# Lecture Notes: Redesigning a Nanobody Against a Lipocalin-Family Protein

The target is a lipocalin family protein from Aureivirga, and the sequence shown may be only one domain of it. The binder is a nanobody, a single antibody domain whose three variable loops are called CDR1, CDR2 and CDR3. Both chains are numbered sequentially from the first residue shown, not by an antibody scheme.

Target sequence: MKNLFKLLVLIILFTGCSSDDDSNEILDTPPPFSIINTWVVDSQVDGGEEIALNDCNSKYSMEVRGDNTCTVNRYLKNGEGDCINYTSELKWKQNNDGQFHFESDDGYFHAEGILIEDVLFVILFYENEFRRYKMVLN

Starting binder sequence: EVQLVESGGGLVQAGESLRLSCAASGSTFRIFLMGWYRQPPGKQREGVAAITSQGRTKYAESVKGRFAISKANAKNTVYLQMNSLRPEDTAVYYCKVEDFVGDYWGQGTQVTVSS

Co-folded model of the target and the binder:
Amino acid sequence: MKNLFKLLVLIILFTGCSSDDDSNEILDTPPPFSIINTWVVDSQVDGGEEIALNDCNSKYSMEVRGDNTCTVNRYLKNGEGDCINYTSELKWKQNNDGQFHFESDDGYFHAEGILIEDVLFVILFYENEFRRYKMVLN
Amino acid sequence: EVQLVESGGGLVQAGESLRLSCAASGSTFRIFLMGWYRQPPGKQREGVAAITSQGRTKYAESVKGRFAISKANAKNTVYLQMNSLRPEDTAVYYCKVEDFVGDYWGQGTQVTVSS
């Protein structure tokens, strides 16, 4: 069943549909951190080094909700130097490897995320561009 | 900790081809970008080609149509096929890999193209 081929290496990295052992384990304490939060950008990550954002794109936020929806607010300067807000609505899921996937209905705007303690590292993809962000709780 | 092993460099004649490879191991996080940079003698390192985890590619203008980047999905391995090589392609070629939190560089492999 569930072909062995997809399970070996790919399940570790890409997570299959079902797991051979689900996450039914009972936690005596609540997990310390949840993706369901409002996340604000702290810095851009490039070359393994944090880079401070400008006064416009520092306003990026992601509101991740328990109904598997997410609102992404992007702020970009136009050709006149004005800071313009662009809002995108995404759906999200957590893969079996624990990483997060966010995608618009048409699949054209998406993001990948990983939660490390209280920090959300996000790669936002739009068109042929991507940006890496370190996001912190609001 | 990510480790990169590059291979495939060498000395060739103008017009010939080489294929570089780079295998990444030890990654804790998903690798989303793999690529190649080069440093010609006495010059700054410059981007050559990159491929995303989704298969999207980018090329420097100087190599478009001659170089092709590809990857083997299951092996975290990236390849650079270099065709119609020219003396100005002579450089140390570096593999670069990016995951969610950092960038990692190979040790470099020499490519020398004689006229």

The site lies mostly on the target's strands. It offers a greasy surface (Ile114, Ile116, Phe121, Val122, Ile123, Phe125, Phe130), polar Asn95 and Gln99, and acidic Glu112. Arg132 adds a positive charge, and Val45, Gly47, Gly48, Asp97 and Gly113 complete the patch. All structures and all effects on binding in these notes were computed by a model, and none was measured in a laboratory. In each round, mutations were made on the current lead, which at first was the starting design. The model could not place that design reliably on the target.

**Round 1.** Phe32→Ala/Val101→Ile was predicted to make binding no different, so the starting design remained the current lead. Phe32 sits in CDR1 and Val101 in CDR3. The first mutation removed a large aromatic ring, while the second slightly enlarged a greasy side chain. Neither the old nor the new complex had a dependable placement, so there were no contacts to compare and the result stays unexplained.

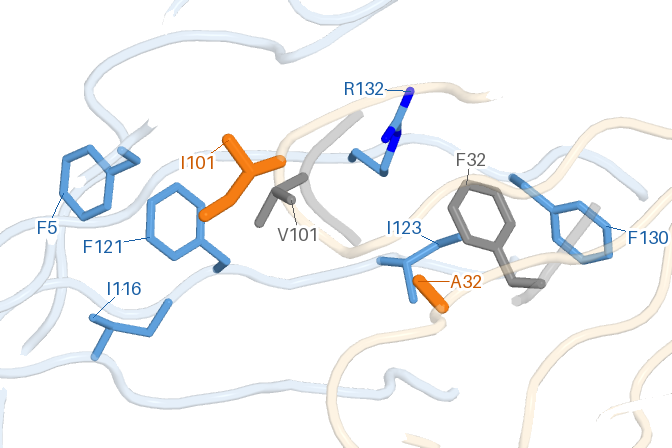
Close-up of Phe32→Ala/Val101→Ile, with the old side chains gray, the new ones orange and the target's residues blue, including Phe121, Ile123 and Arg132. Throughout, dashed lines are the polar contacts of just the one model drawn; the text goes by what most predictions agree on, which may be fewer bonds.

**Round 2.** The variant with Arg30→Val/Phe32→Val/Phe100→Tyr was predicted to associate with the target more readily than the current lead, and it took over as lead. Positions 30 and 32 are in CDR1, and position 100 is in CDR3. The model now gave a usable placement. Val30 packed against the target's Gln99 and Val32 against its Ile123. Tyr100 lay across Glu112, Gly113, Ile114, Phe121 and Val122, and its side chain hydrogen-bonded to Gln99 and to the backbone of Gly113. A likely reason is that tyrosine suits a site both greasy and polar, though the three mutations were not separated.

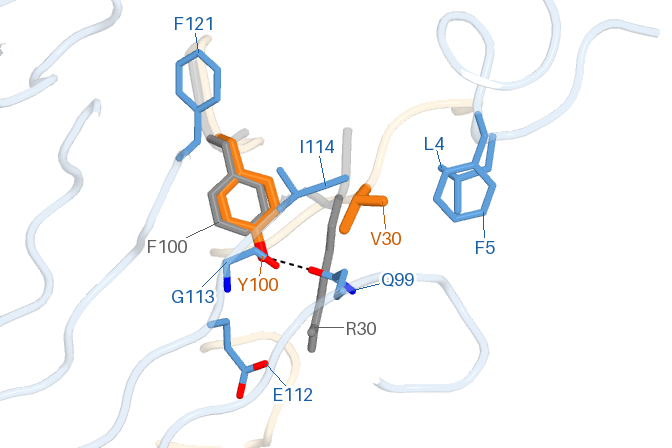
Close-up of Arg30→Val/Phe100→Tyr, with the target's Gln99, Glu112, Gly113, Ile114 and Phe121 among the residues drawn.

**Round 3.** With Glu98→Arg/Gly102→Ser applied, contact with the target was expected to strengthen, and this variant became the current lead. Both positions are in CDR3. Glu98 had formed a salt bridge with the target's Arg132. Arg98 instead packed on Ile123 and Phe130, with its positive charge close to that of Arg132. Ser102 gained packing on Gly47 and kept its backbone hydrogen bond to Arg132. Charge alone would argue against this swap. The binder also shifted, however, bringing Phe29 onto Phe121 and Val30 onto Ile114, and this added greasy contact may have outweighed the lost salt bridge.

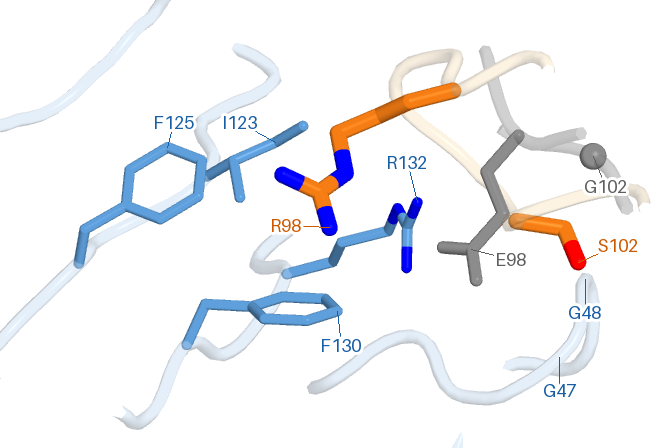
Close-up of Glu98→Arg/Gly102→Ser, with the target's Gly47, Ile123, Phe130 and Arg132 among the residues drawn.

**Round 4.** Phe29→Leu/Tyr100→His was predicted to make binding much weaker, and the lead was unchanged. In CDR1, Phe29 had packed on the target's Ile116 and Phe121, whereas Leu29 only grazed Ile116. In CDR3, His100 kept a hydrogen bond to Gln99 but lost the one to the backbone of Gly113, along with packing on Glu112 and Val122. The smaller side chain at 29 and the more polar ring at 100 probably both cost greasy contact, but their shares cannot be told apart.

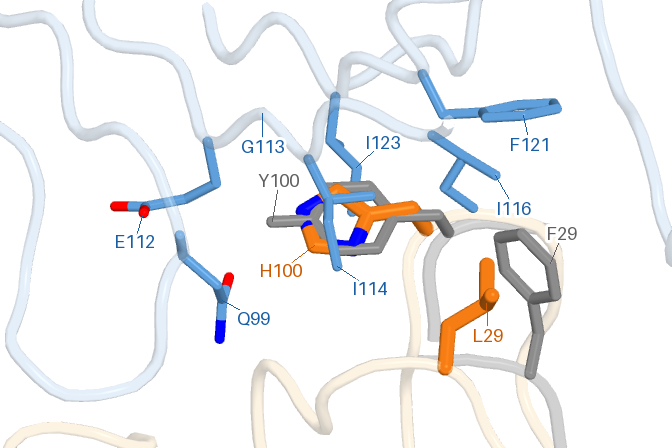
Close-up of Phe29→Leu/Tyr100→His, with the target's Gln99, Gly113, Ile116 and Phe121 among the residues drawn.

**Round 5.** The variant with Asp99→Tyr/Asp103→Lys was predicted to associate with the target far less readily than the current lead, which stayed in place. In CDR3 of the lead, Asp99 made a backbone hydrogen bond to the target's Arg132, and the side chain of Asp103 formed a salt bridge with the same arginine. Tyr99 packed on Arg132 instead. Lys103 paired with the target's Asp22, in a complex that had settled into a different arrangement. The charge reversal at 103 offers a plausible reason, since lysine would repel Arg132.

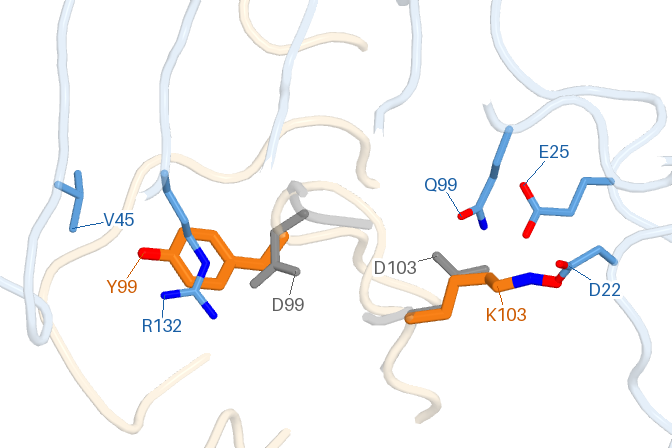
Close-up of Asp99→Tyr/Asp103→Lys, with the old binder laid onto the new pose and the target's Asp22, Gln99 and Arg132 among the residues drawn.

**Round 6.** With Phe29→Trp/Tyr100→Phe applied, contact with the target was expected to weaken greatly, and the lead did not change. Trp29, in CDR1, left Ile116 and Phe121 and packed on the target's Phe5. Phe100, in CDR3, covered the same target residues as Tyr100 had, but without the hydrogen bonds to Gln99 and the Gly113 backbone. Tryptophan's greater bulk may not fit where Phe29 sat. The loss of the hydroxyl at 100 could also have contributed.

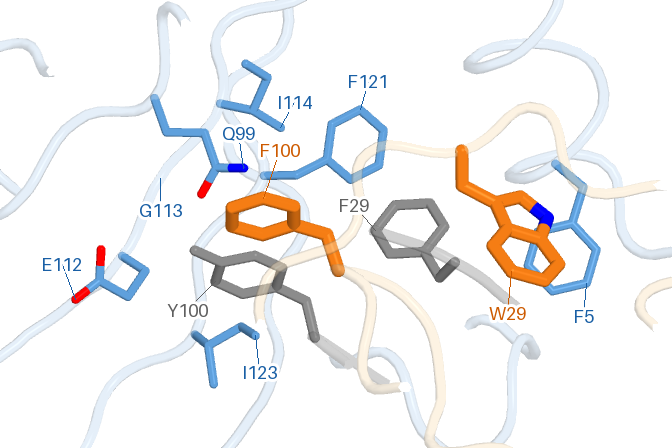
Close-up of Phe29→Trp/Tyr100→Phe, with the target's Phe5, Gln99, Gly113 and Phe121 among the residues drawn.

**Round 7.** Arg98→Lys/Tyr100→Phe was predicted to make binding much weaker, so the lead was kept. Both positions are in CDR3. In the lead, Arg98 packed on the target's Ile123 and Phe130, while Tyr100 combined broad packing with its hydrogen bonds. The variant had no dependable placement, so its new contacts cannot be read. Lysine keeps the positive charge, which suggests that charge alone was not enough to preserve the interface.

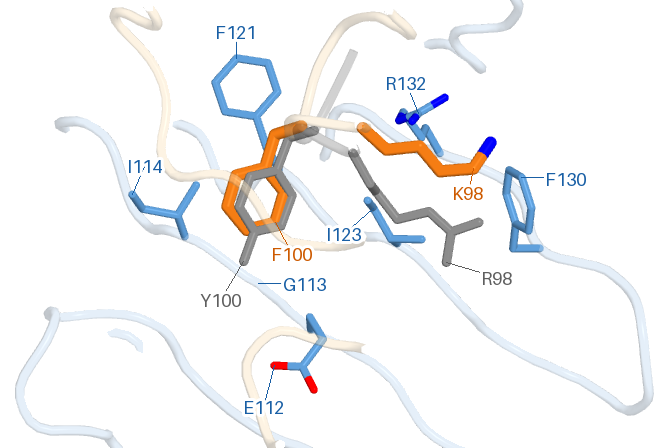
Close-up of Arg98→Lys/Tyr100→Phe, with the target's Gly113, Ile123, Phe130 and Arg132 among the residues drawn.

**Round 8.** The variant with Phe29→Tyr/Ser53→Tyr/Asp103→Glu was predicted to associate with the target far less readily than the current lead, which was retained. The mutations fell in CDR1, CDR2 and CDR3 respectively. In the lead, Phe29 packed on the target's Ile116 and Phe121, Ser53 hydrogen-bonded to Asp97 and Gln99, and Asp103 held its salt bridge with Arg132. None of these contacts could be confirmed in the variant, which lacked a reliable placement. One possible reason is size: Tyr53 is far bulkier than the serine it replaced.

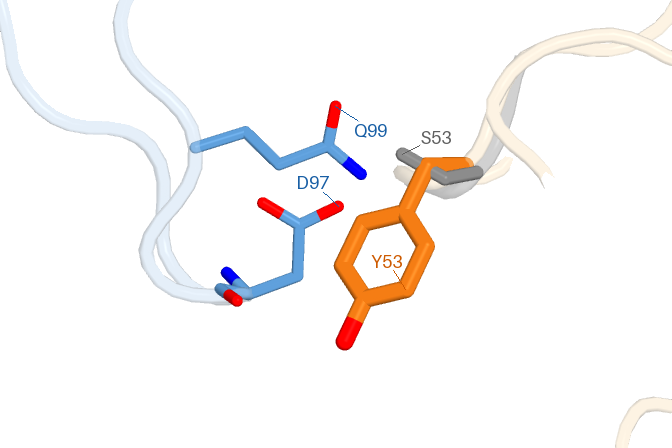
Close-up of Ser53→Tyr, with the variant laid onto the earlier design's pose and the target's Asp97 and Gln99 drawn.

**Round 9.** With Leu33→Glu/Arg56→Asn applied, contact with the target was expected to strengthen greatly, and this variant became the current lead. Position 33, in CDR1, had no lasting contact with the target before or after. In CDR2, Arg56 had sat near the target's Lys93, positive beside positive, and Asn56 made no steady contact. Relief of that repulsion is a reasonable explanation, but the pair was never split, and the contacts do not show what Glu33 contributed.

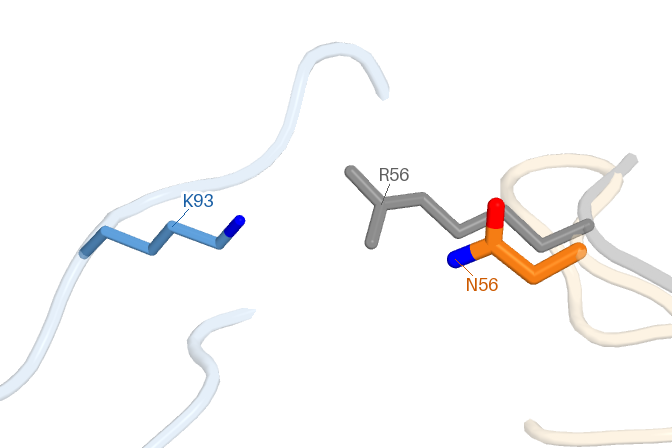
Close-up of Arg56→Asn, with the target's Lys93 drawn.

**Round 10.** Phe29→Leu/Val32→Pro/Ser53→Lys was predicted to make binding much weaker, and the round 9 design stayed in the lead. Leu29 packed on the target's Ile114 rather than on Ile116 and Phe121. Pro32 kept Val32's packing on Glu112 and added Ile123. In CDR2, Lys53 gave up Ser53's hydrogen bonds to Asp97 and Gln99 for a salt bridge with Glu112. That new charge pair evidently did not make up for the other changes, perhaps because the smaller Leu29 covered less of the greasy surface.

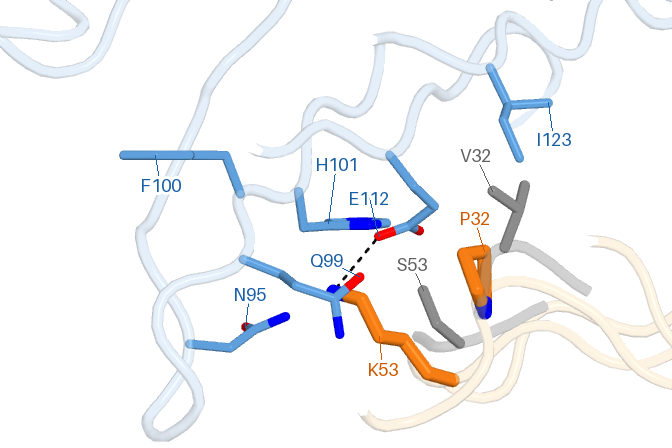
Close-up of Val32→Pro/Ser53→Lys, with the old binder laid onto the new pose and the target's Asn95, Gln99, Glu112 and Ile123 among the residues drawn.

**Round 11.** The variant with Tyr100→Phe/Ser102→Gly was predicted to associate with the target less readily than the current lead, which was kept. In CDR3, Phe100 held all of Tyr100's packing but lost its hydrogen bonds to the target's Gln99 and the Gly113 backbone. Gly102 kept the backbone hydrogen bond to Arg132 but no longer packed on Gly47. The missing hydroxyl at 100 probably accounts for part of the drop, with the lost serine side chain as another candidate.

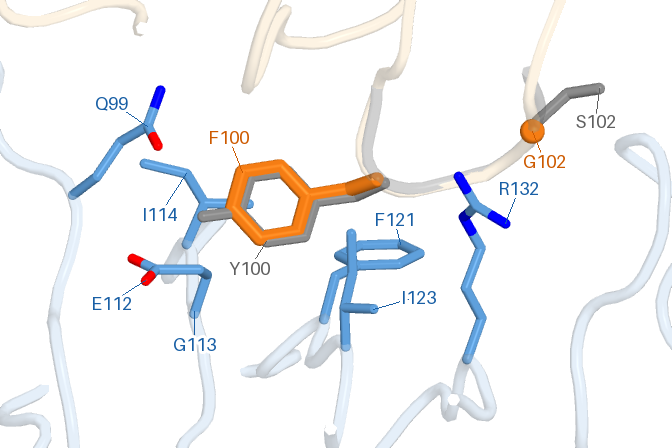
Close-up of Tyr100→Phe/Ser102→Gly, with the target's Gln99, Gly113, Phe121 and Arg132 among the residues drawn.

**Round 12.** With Gln54→Gly/Arg98→Glu applied, contact with the target was expected to weaken greatly, so the lead stood. Gln54, in CDR2, had packed on the target's Asn95, a contact that glycine has no side chain to make. Arg98, in CDR3, had packed on Ile123 and Phe130. The variant had no trustworthy placement. Glu98 had paired with Arg132 in an earlier lead, so its charge does not explain this result.

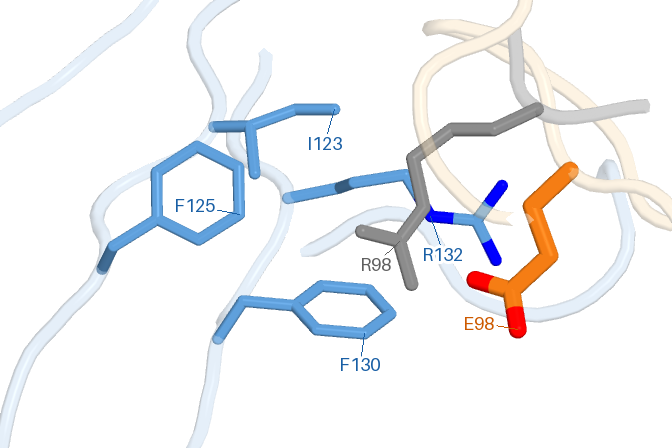
Close-up of Arg98→Glu, with the target's Ile123, Phe125, Phe130 and Arg132 drawn.

**Round 13.** Gln54→Gly/Asp103→Tyr was predicted to make binding much weaker, and the lead carried on. The CDR2 mutation again removed the side chain that packed on the target's Asn95. In CDR3, tyrosine replaced the aspartate that formed a salt bridge with Arg132. No reliable placement emerged. Tyrosine is normally uncharged and could not restore that salt bridge, which is a likely part of the cause.

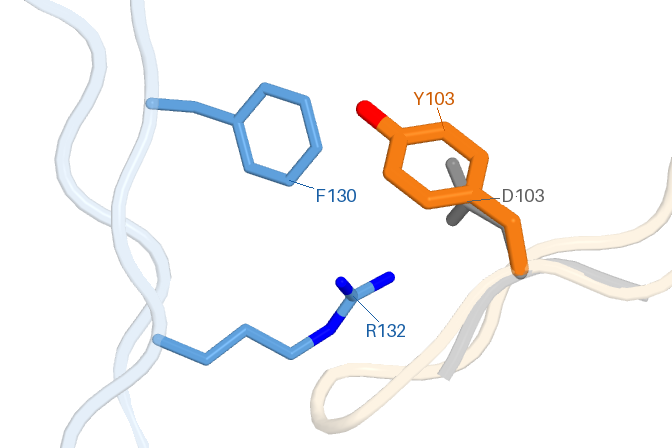
Close-up of Asp103→Tyr, with the variant laid onto the earlier design's pose and the target's Phe130 and Arg132 drawn.

**Round 14.** The variant with Val32→Ala/Tyr100→Asn was predicted to associate with the target far less readily than the current lead, which remained. Val32, in CDR1, had packed on the target's Glu112, and Tyr100, in CDR3, had spanned the greasy strands. The variant could not be placed with confidence. Asparagine is polar but has no aromatic ring, so it probably could not replace Tyr100's broad packing.

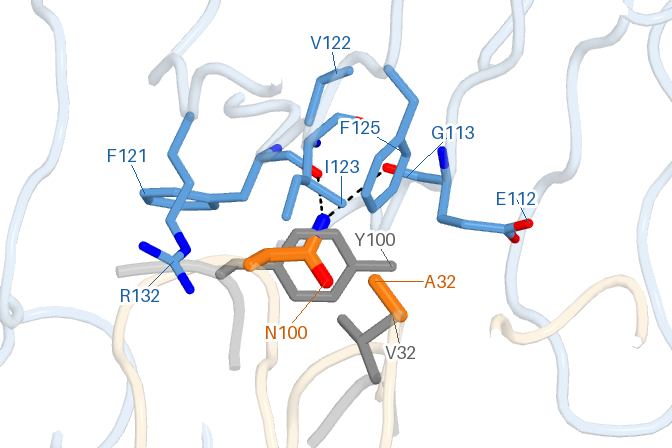
Close-up of Val32→Ala/Tyr100→Asn, with the target's Glu112, Gly113, Phe121 and Val122 among the residues drawn.

**Round 15.** With Arg98→Glu/Tyr100→Phe applied, contact with the target was expected to weaken greatly, and the lead was not replaced. Both CDR3 mutations had been tried before with other partners. Here they left no dependable placement, so the fate of Arg98's packing on the target's Ile123 and Phe130 is unknown. The loss of Tyr100's hydroxyl, and with it two hydrogen bonds, may have contributed.

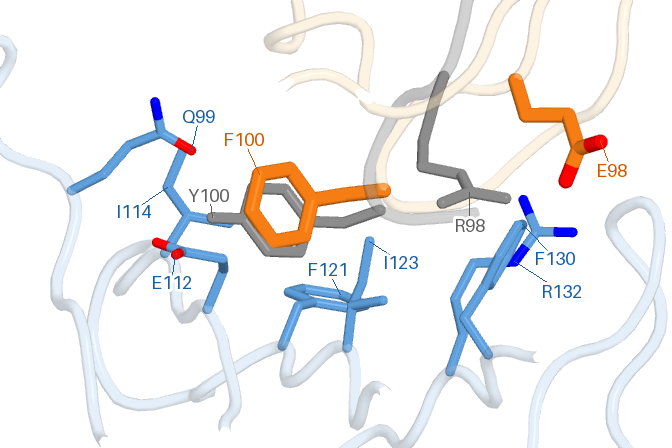
Close-up of Arg98→Glu/Tyr100→Phe, with the target's Gln99, Ile123, Phe130 and Arg132 among the residues drawn.

**Round 16.** Phe29→Tyr/Ile31→Leu was predicted to make binding much weaker, leaving the lead as it was. Both positions are in CDR1. Tyr29 left the target's Ile116 and Phe121 and packed on Leu7. Leu31 kept the backbone hydrogen bond to Gln99 that Ile31 had made. The displaced ring at 29 is therefore the more visible change, perhaps because a polar hydroxyl suits that greasy spot poorly.

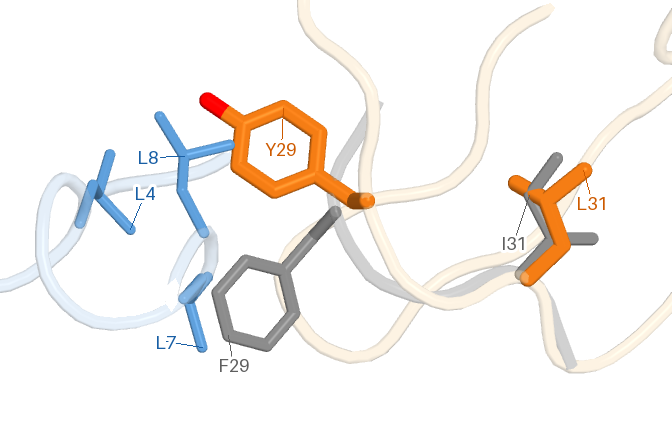
Close-up of Phe29→Tyr/Ile31→Leu, with the old binder laid onto the new pose and the target's Leu4, Leu7 and Leu8 drawn.

The best design overall was the round 9 variant, predicted to bind far better than the starting design and placed with confidence by the model.

Final binder sequence: EVQLVESGGGLVQAGESLRLSCAASGSTFVIVEMGWYRQPPGKQREGVAAITSQGNTKYAESVKGRFAISKANAKNTVYLQMNSLRPEDTAVYYCKVRDYVSDYWGQGTQVTVSS

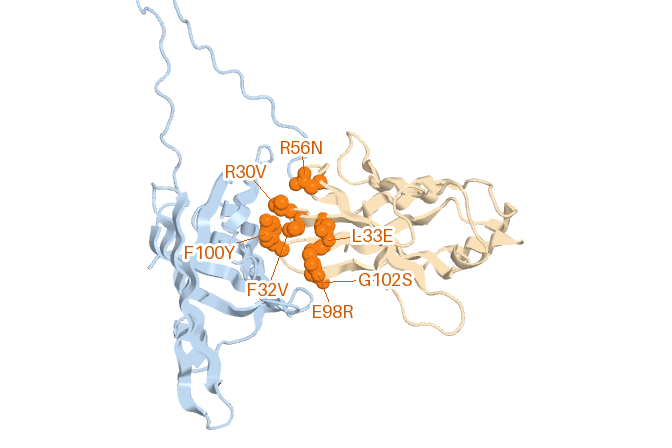
The whole final complex, with the target pale blue, the binder pale orange and the side chains that differ from the start shown as orange spheres.

**What this target wants from a binder**

The predictions favor a greasy, aromatic centre framed by a few polar and charged contacts. At position 100, tyrosine fitted best, packing on the target's strands while hydrogen-bonding to Gln99 and the Gly113 backbone. Phenylalanine, histidine and asparagine appeared there only in weaker variants, always with a second mutation. Position 29 favored phenylalanine against Ile116 and Phe121, and leucine, tryptophan and tyrosine all featured in much weaker combinations.

Around Arg132, the predictions favored keeping Asp103 for its salt bridge. Lysine, glutamate and tyrosine there all came in losing combinations, so even a retained negative charge was no guarantee. Arginine at 98 was favored for its packing on Ile123 and Phe130, although glutamate had served in an earlier lead. Serine at 102 looked modestly useful, but it was never tested alone.

In CDR1, valine suited positions 30 and 32, and Ile31 supplied a backbone hydrogen bond to Gln99. In CDR2, small, polar Ser53 reached Asp97 and Gln99, and Gln54 packed on Asn95. The predictions advise against bulk or positive charge at 53, glycine at 54 and, more tentatively, positive charge at 56 near Lys93. Most of these mutations were tested in company, so each lesson is a lead to test singly, not a settled rule.